# Reshaping a nanobody's interface with a flavodoxin-like protein

The starting design was a nanobody (VHH) modelled against a flavodoxin-like domain-containing protein from Bacillota, where it lay along a helix near the C-terminus and the neighbouring strand. All structures and effects on binding described here were computed, and none was measured.

Target sequence: MKIEILYTKKSKHIKPVAEAMARWVKTYAKSIDDFDDCNCIDLLIIGFDDSIWKDSQLENFIKHLNRHKVRNLALFNAFYINDHKMQNMIKLCQETDLPLMREQYSFKLTFKQLKEIDQNVIDGARLYVEDMVNLVRDYY

Starting nanobody: QLQLVESGGGLVQAGGSLRLSCTASGSSRFMGWFRQGPGKEREFVAVIRVDTGITYYVDSVKGRFTISRDNAKNTLYLQMNSLKSEDTAVYYCAANDNHNLFGEYWGKGTRVTVSS

In silico complex, binder last:
């Protein structure tokens, strides 16, 4: 099974979560800028957070993703107030006809977490990636 | 409001076994067990995804603990085998509708003490 875990570089709080997922499935997390799509991917996981401005790089990346090389797409994000950015990305994936998984991982950032992400967020991310891997295996 | 009540805690010698129960007034997408040892933060132990039966465990208990659920009784179990002194903690039942391990609903806990 080929698993790729990506994060947006503008999303400073999401990288540790992406790295925790990657360690759990024995790969590394990469920035979307470092992504090489020359191989087929069974599960592509992309993480982002709420920035105060639009992230056109993420939207362009999603729009140009080759659906024939990505069998399953999953999203995760950190939000401060609401999950509107996640809902907008879900809509974009649907409009682009991407193979988006039914469930995404969203978590709220608190003021305490701005310094260090809580362990329960890390453990939830590990649960999420394990659950997504199991679902992809079950569809073999 | 979902209510969770744990039972089955107690004193046990190292190497022994104990089964915890959690009776629930309803169901949630995820149900699981957490624990808080002396001077430690609450940590995840095990979770079951109710609709699929898929289970997930923290590495320190894998192979020793088994989470299970009785659908008819709305009862969650944690079978704990090969207990070690580091398993000493208050064990909490929790429920949530997503992968967040912030447990939306919590029981009051049941104490497990493992003596050498």
């Amino acid at each position: 099974m080929k698993i790729e875990i990506l994060y947006t570089k503008k999303s400073k709080h999401i990288k540790p979560v992406a790295e925790a997922m990657a360690r759990w499935v024995k790969t590394y997390a990469k920035s979307i800028d470092d992504f090489d799509d020359c191989n087929c991917i069974d599960l592509l996981i992309i993480g982002f957070d709420d920035s105060i401005w639009k992230d056109s790089q993420l939207e362009n990346f999603i729009k140009h993703l080759n659906r024939h090389k990505v069998r399953n797409l999953a999203l995760f994000n950190a939000f401060y107030i609401n999950d509107h950015k996640m809902q907008n990305m879900i809509k974009l994936c649907q409009e682009t006809d991407l193979p988006l998984m039914r469930e995404q991982y969203s978590f709220k950032l608190t003021f305490k977490q701005l310094k260090e992400i809580d362990q329960n967020v890390i453990d939830g991310a590990r649960l999420y990636v394990e659950d997504m891997v199991n679902l992809v295996r079950d569809y073999y | 409001q979902l209510q969770l009540v744990e039972s089955g805690g107690g004193l046990v010698q190292a190497g022994g076994s104990l089964r915890l129960s959690c009776t629930a007034s309803g169901s949630s997408r995820f149900m699981g067990w957490f624990r808080q040892g002396p001077g430690k933060e609450r940590e995840f132990v095990a979770v079951i995804r109710v609709d699929t039966g898929i289970t997930y465990y923290v590495d320190s208990v894998k192979g020793r603990f088994t989470i299970s659920r009785d659908n008819a009784k709305n009862t969650l179990y944690l079978q704990m085998n090969s207990l070690k002194s580091e398993d000493t903690a208050v064990y909490y039942c929790a429920a949530n509708d997503n992968h967040n391990l912030f447990g939306e609903y919590w029981g009051k806990g049941t104490r497990v003490t493992v003596s050498s």

Residues are numbered sequentially along each chain, not by an antibody scheme. The nanobody's F30, V47, Y56 and H99 gathered around L127 on the target helix. Its R29 formed a salt bridge with target E103, and its R49 with target E103 and D131. Binder I54 met target N134 at one end of the site, while binder L101 and F102 covered target N120, D123 and G124 at the other. Binder N100 reached the strand.

Each candidate carried one substitution and was compared with the parent sequence, meaning the best design up to that point.

## The CDR2 region against the helix

The first candidate carried Y56L, just past CDR2, where the tyrosine had rested against target W24, R126, L127 and E130. The substitution was predicted to boost binding, and it entered the parent sequence. Leucine kept the contacts with W24, R126 and L127 and gave up E130. A compact nonpolar side chain may cover this patch with less crowding than a long phenol.

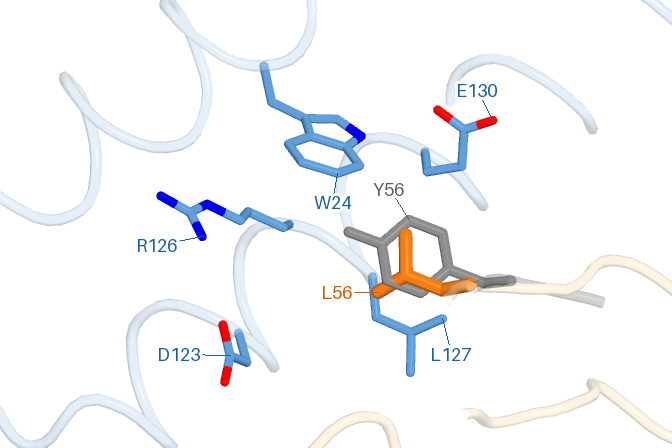
Y56L is shown near target W24, R126, L127 and E130, with the old side chain gray, the new one orange and target residues blue. Dashes in these pictures mark polar contacts in a single prediction; the description keeps to bonds found in a majority of the models.

I54Y replaced a CDR2 isoleucine that had touched only target N134. The modelled interaction got stronger, and this candidate became the parent sequence. The tyrosine spread across target L127, E130 and N134 and hydrogen-bonded to E130, suggesting that a broad ring covered the helix better. Elsewhere, binder D59 gained a salt bridge with target R126, while binder R29 and K62 came near the like charges of target R102 and R126, respectively. Binder L56 lost touch with target W24, and binder L101 lost a backbone hydrogen bond to target N120.

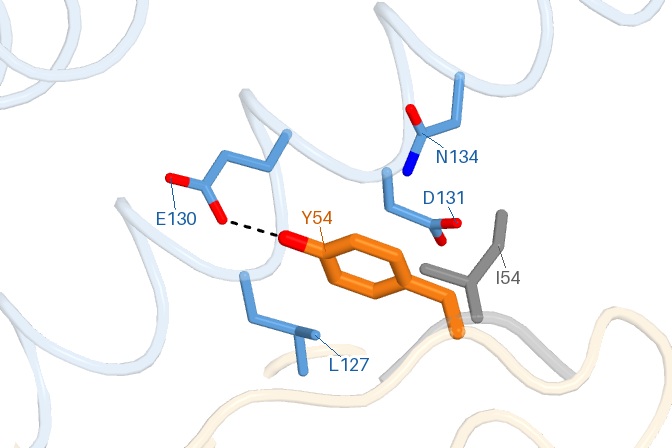
I54Y is shown beside target L127, E130, D131 and N134.

## Around target L127 and D131

In CDR3, H99Y altered a histidine that nestled among target E103, Y105, L127, Y128 and D131 and hydrogen-bonded to D131. This candidate came out behind in the prediction, so histidine stayed. Tyrosine kept the same partners and the hydrogen bond, but binder R29 lost its salt bridge to target E103, and binder F44 and Y54 lost their contacts with target D123 and L127, respectively. The larger ring may have fitted only by shifting the surrounding interface.

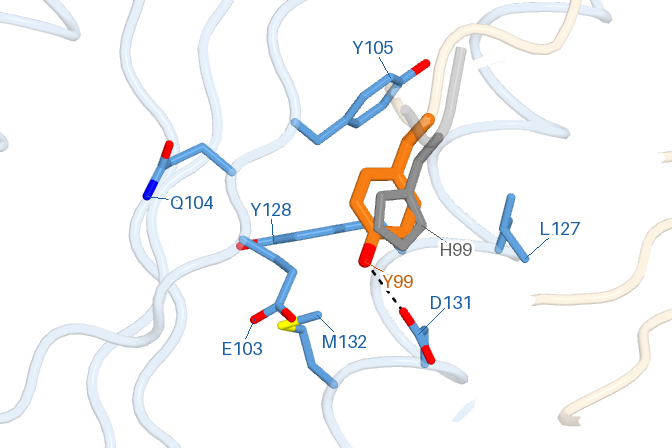
H99Y is shown among target E103, Y105, L127, Y128 and D131.

Y54S exchanged the binder tyrosine lying over target L127, E130 and N134 for serine. By the model, the candidate was far less likely to bind. Serine made a hydrogen bond to target D131 but none of the ring's contacts. Binder R49 also stopped packing against D131, although binder L56 regained target W24. A new hydrogen bond apparently could not make up for the surface left uncovered.

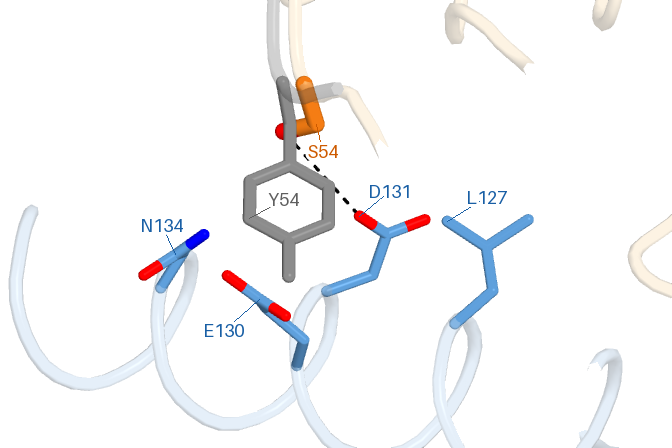
Y54S is shown with target L127, E130, D131 and N134.

## CDR3 and CDR1 across the helix and strand

L101Q placed an amide where a CDR3 leucine had lain against target D123 and G124. It was predicted to diminish binding sharply and was dropped. The candidate could not be placed reliably on the target, so its contacts were unknown. Glycine leaves a shallow hollow on a helix, which plausibly suited leucine better than a polar group that is costly to strip of water.

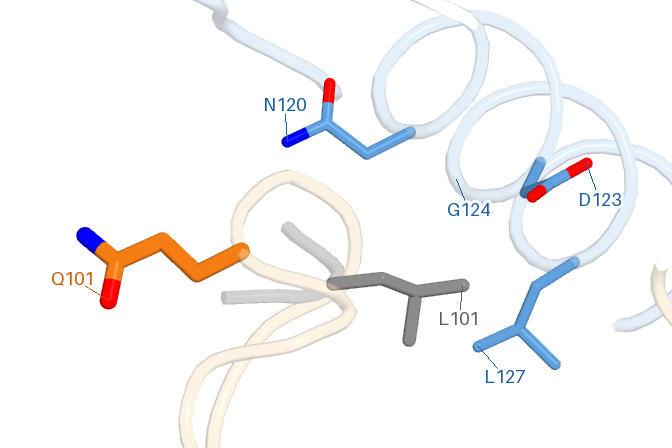
L101Q is shown near target N120, D123, G124 and L127.

R29H changed the CDR1 arginine that paired with target E103 while lying close to target R102. The modelled interaction got much weaker, and arginine was retained. No dependable bound arrangement emerged. Histidine is shorter and mostly neutral, so losing the salt bridge probably outweighed any relief from the nearby positive charge.

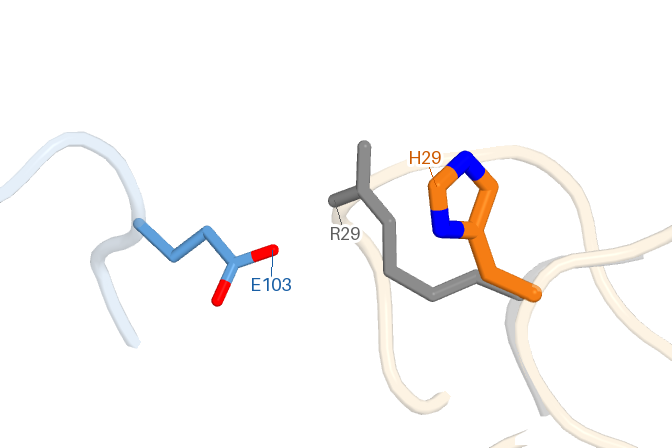
R29H is shown beside target E103, with the variant laid onto the parent's pose.

The next candidate, N100S, shortened the CDR3 asparagine that hydrogen-bonded to the backbone of target S106. It came out far behind in the prediction. Serine only grazed target Y105, and the hydrogen bond was gone. Although serine can form such bonds, it was probably too short to reach the strand.

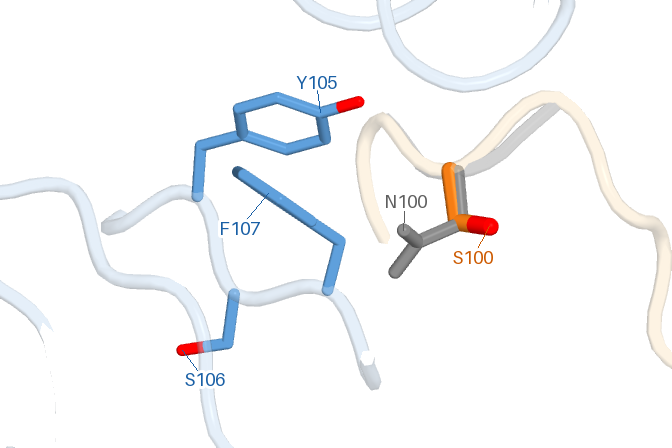
N100S is shown against target Y105, S106 and F107.

## CDR2 and the helix's charged residues

R49K swapped one positive side chain for another in CDR2, where arginine had bridged target E103 and D131. The model rated this candidate much less likely to bind, and it was set aside. Lysine kept the salt bridge to D131 but not to E103, and binder D59 lost its pairing with target R126. Arginine's broad guanidinium group can span two carboxylates, which lysine's single amine apparently could not do here.

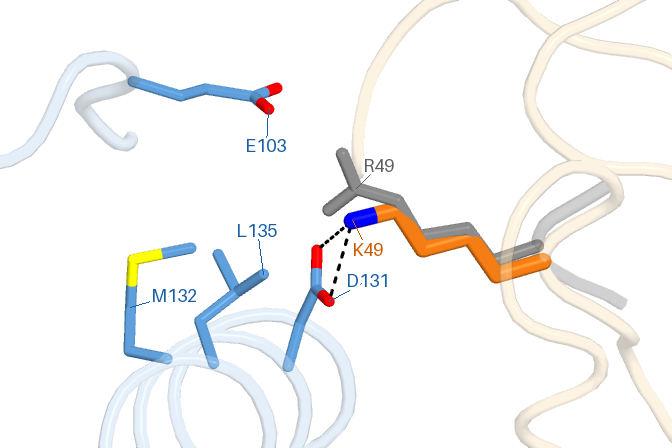
R49K is shown with target E103, D131, M132 and L135.

Y54F removed the hydroxyl from the binder tyrosine that covered target L127, E130 and N134 and hydrogen-bonded to E130. The candidate came out ahead in the prediction and became the parent sequence. Phenylalanine kept those packing partners and added target D131. The ring therefore seemed to be the useful part, while the hydroxyl may have restricted its position or cost more to desolvate than its bond returned.

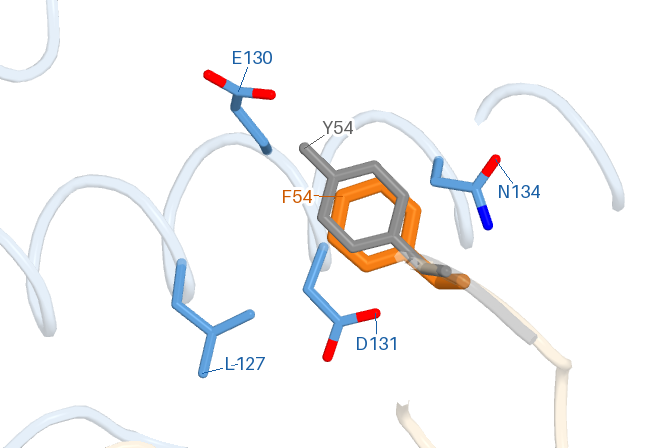
Y54F is shown over target L127, E130, D131 and N134.

L56E introduced a negative charge where the binder's leucine touched target R126 and L127. A large loss of binding was predicted, so leucine remained. The model gave no trustworthy placement for this candidate. Glutamate could in principle pair with R126, but it would also take nonpolar cover from L127 and sit near target E130, either of which might explain the loss.

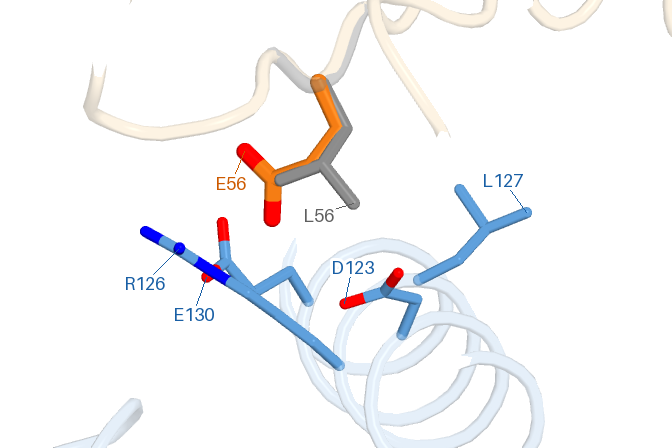
L56E is shown near target D123, R126, L127 and E130, with the variant laid onto the parent's pose.

## The CDR3 contact surface

H99K put a flexible, positive side chain in place of the binder histidine that sat between target Y105, L127 and Y128 and also met target E103 and D131. The modelled interaction became far weaker, and the parent sequence stood. No convincing complex was obtained. Despite the acids nearby, charge alone seemed a poor replacement for the shape and hydrogen-bond geometry of the imidazole ring.

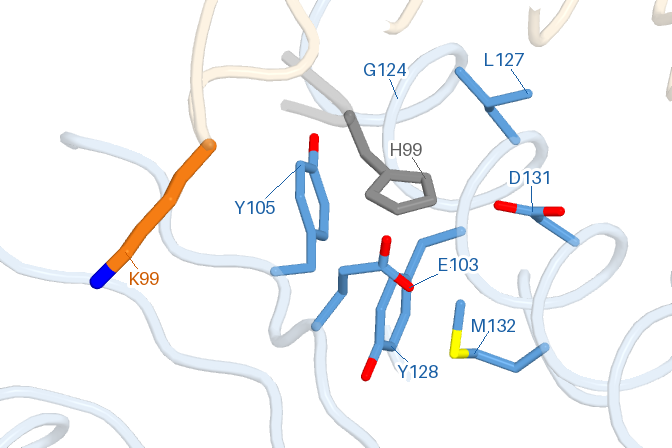
H99K is shown among target E103, Y105, L127, Y128 and D131, with the variant overlaid on the parent's pose.

L101Y brought an aromatic ring to a binder position that, in this parent sequence, touched target D123, G124 and L127. It was predicted to diminish binding and was not kept. Tyrosine lay against target N120 instead, and binder V47 lost contact with target L127. The ring was probably too bulky for the shallow spot that leucine had occupied.

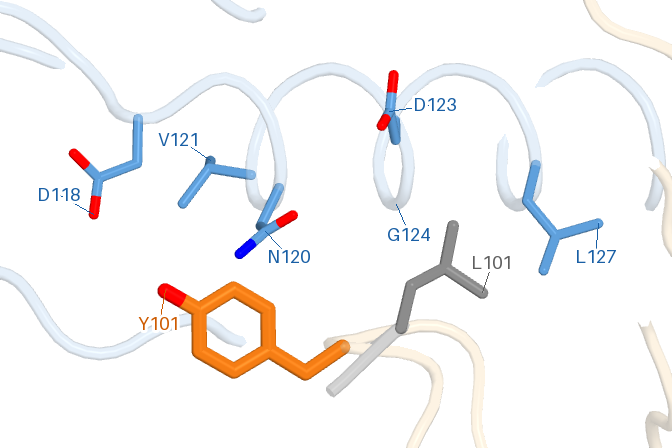
L101Y is shown near target N120, D123, G124 and L127.

N100D turned the binder amide that bonded to the backbone of target S106 into a carboxylate of similar size. By the model, binding became much less likely. The candidate's position on the target was too uncertain to read contacts from. Aspartate lacks asparagine's side-chain hydrogen-bond donor and brings negative charge to an already acidic site, and either could have been responsible.

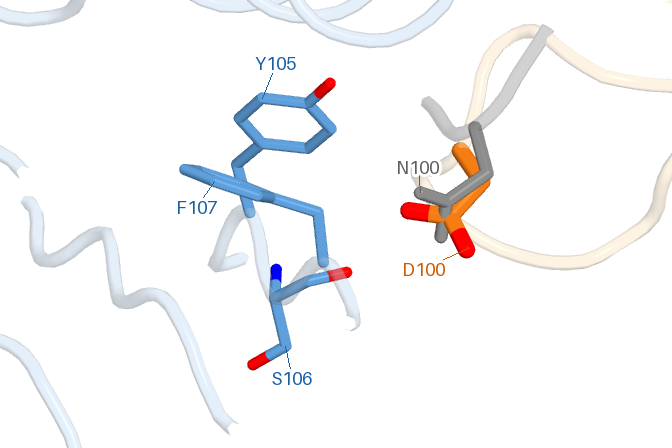
N100D is shown beside target Y105, S106 and F107, with the variant overlaid on the parent's pose.

N100L replaced the same asparagine, the partner of target S106, with a nonpolar residue of similar shape. This candidate fell far behind in the prediction, leaving asparagine in place. Leucine rested against target Y105 and S106 but made no hydrogen bond. Together with the serine and aspartate results, this suggested that the position needed both the reach and the bonding pattern of the amide.

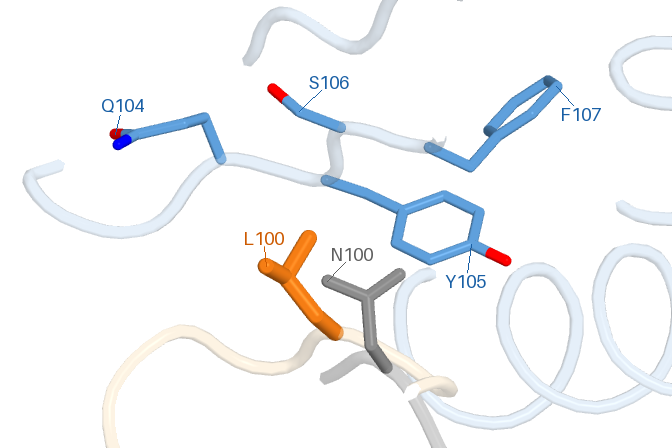
N100L is shown against target Q104, Y105, S106 and F107.

## The rim and centre of the interface

L56Y restored the starting tyrosine, now alongside binder F54, where leucine had been touching target R126 and L127. The modelled interaction weakened greatly, and leucine was kept. Tyrosine contacted target W24, R126 and L127, and binder F102 gained target D118 and V121. However, binder R49 and F54 no longer packed against target D131 and N134, respectively, and binder D59 lost its salt bridge to target R126. The larger side chain may have tilted the nanobody away from more valuable contacts.

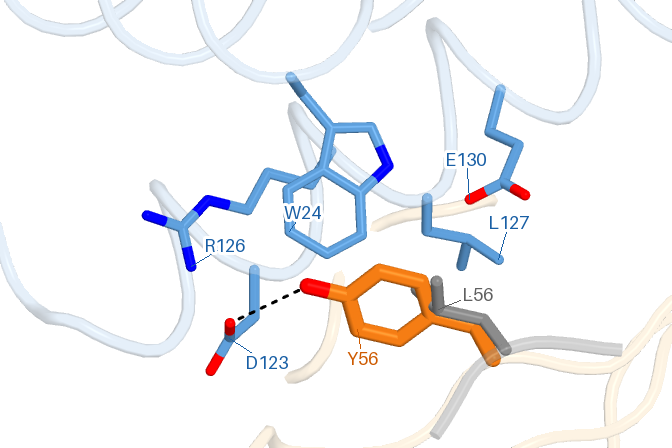
L56Y is shown near target W24, R126, L127 and E130.

H99S traded the CDR3 histidine, which lay against target E103, Y105, L127, Y128 and D131 and hydrogen-bonded to D131, for a small polar residue. The candidate came out far behind in the prediction, and the parent sequence was unchanged. How it would sit on the target could not be modelled with confidence. Serine was probably too small to fill the space between helix and strand. Taken with the tyrosine and lysine results, this suggested that histidine's size and shape both mattered.

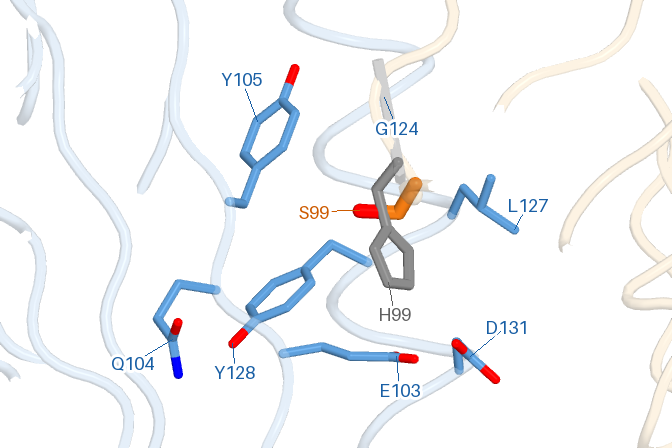
H99S is shown among target E103, Y105, L127, Y128 and D131, with the variant laid onto the parent's pose.

T52E lengthened and charged a CDR2 residue that had only brushed target L135. It was predicted to diminish binding severely, so threonine stayed. The glutamate lay close to target D131, and repulsion between the two acids was the likely cause. A position with almost no contact could thus still matter through its charge.

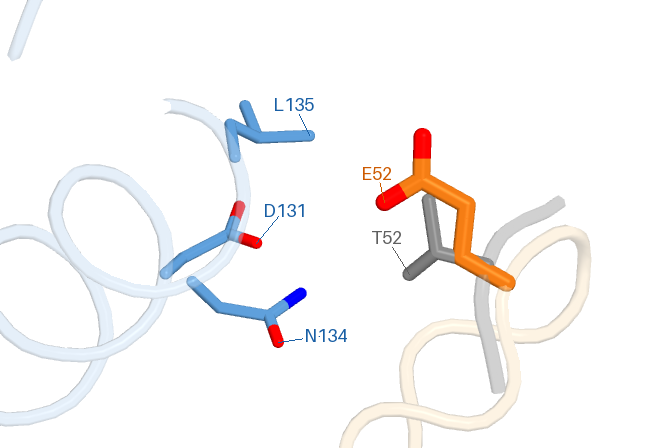
T52E is shown near target D131, N134 and L135.

## What the target wants from a binder

The best design overall carried I54F/Y56L and came out far ahead of the starting nanobody in the prediction, with a confidently modelled interface.

Final nanobody: QLQLVESGGGLVQAGGSLRLSCTASGSSRFMGWFRQGPGKEREFVAVIRVDTGFTLYVDSVKGRFTISRDNAKNTLYLQMNSLKSEDTAVYYCAANDNHNLFGEYWGKGTRVTVSS

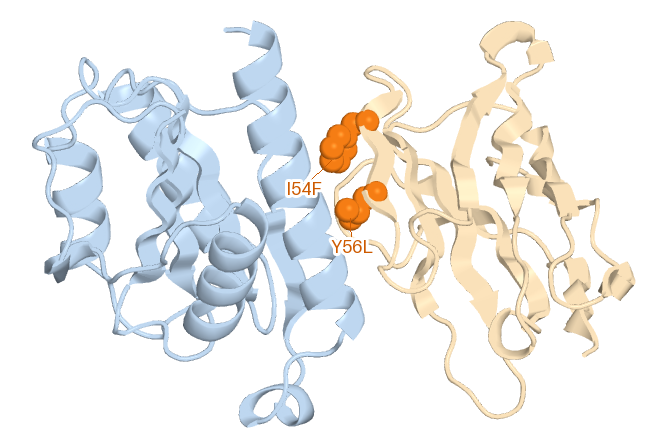
The whole final complex is shown with the target pale blue, the binder pale orange and the I54F/Y56L side chains as orange spheres.

The predictions favored a fitted nonpolar cover over target L127, supplied by binder F30, V47, F54, L56 and L101. Binder position 54 did best with an aromatic ring, preferably without a hydroxyl. At positions 56 and 101, leucine was preferred to both tyrosine and the polar or charged alternative tried.

Around that core, the predictions favored specific polar partners: binder R29 for target E103, binder R49 spanning target E103 and D131, binder H99 fitted between helix and strand with a bond to D131, and binder N100 for the backbone of target S106. They argued against acidic side chains at binder positions 52, 56 and 100, extra bulk at 56, 99 and 101, and seemingly conservative substitutions that gave up a salt bridge or the hydrogen bond to the strand.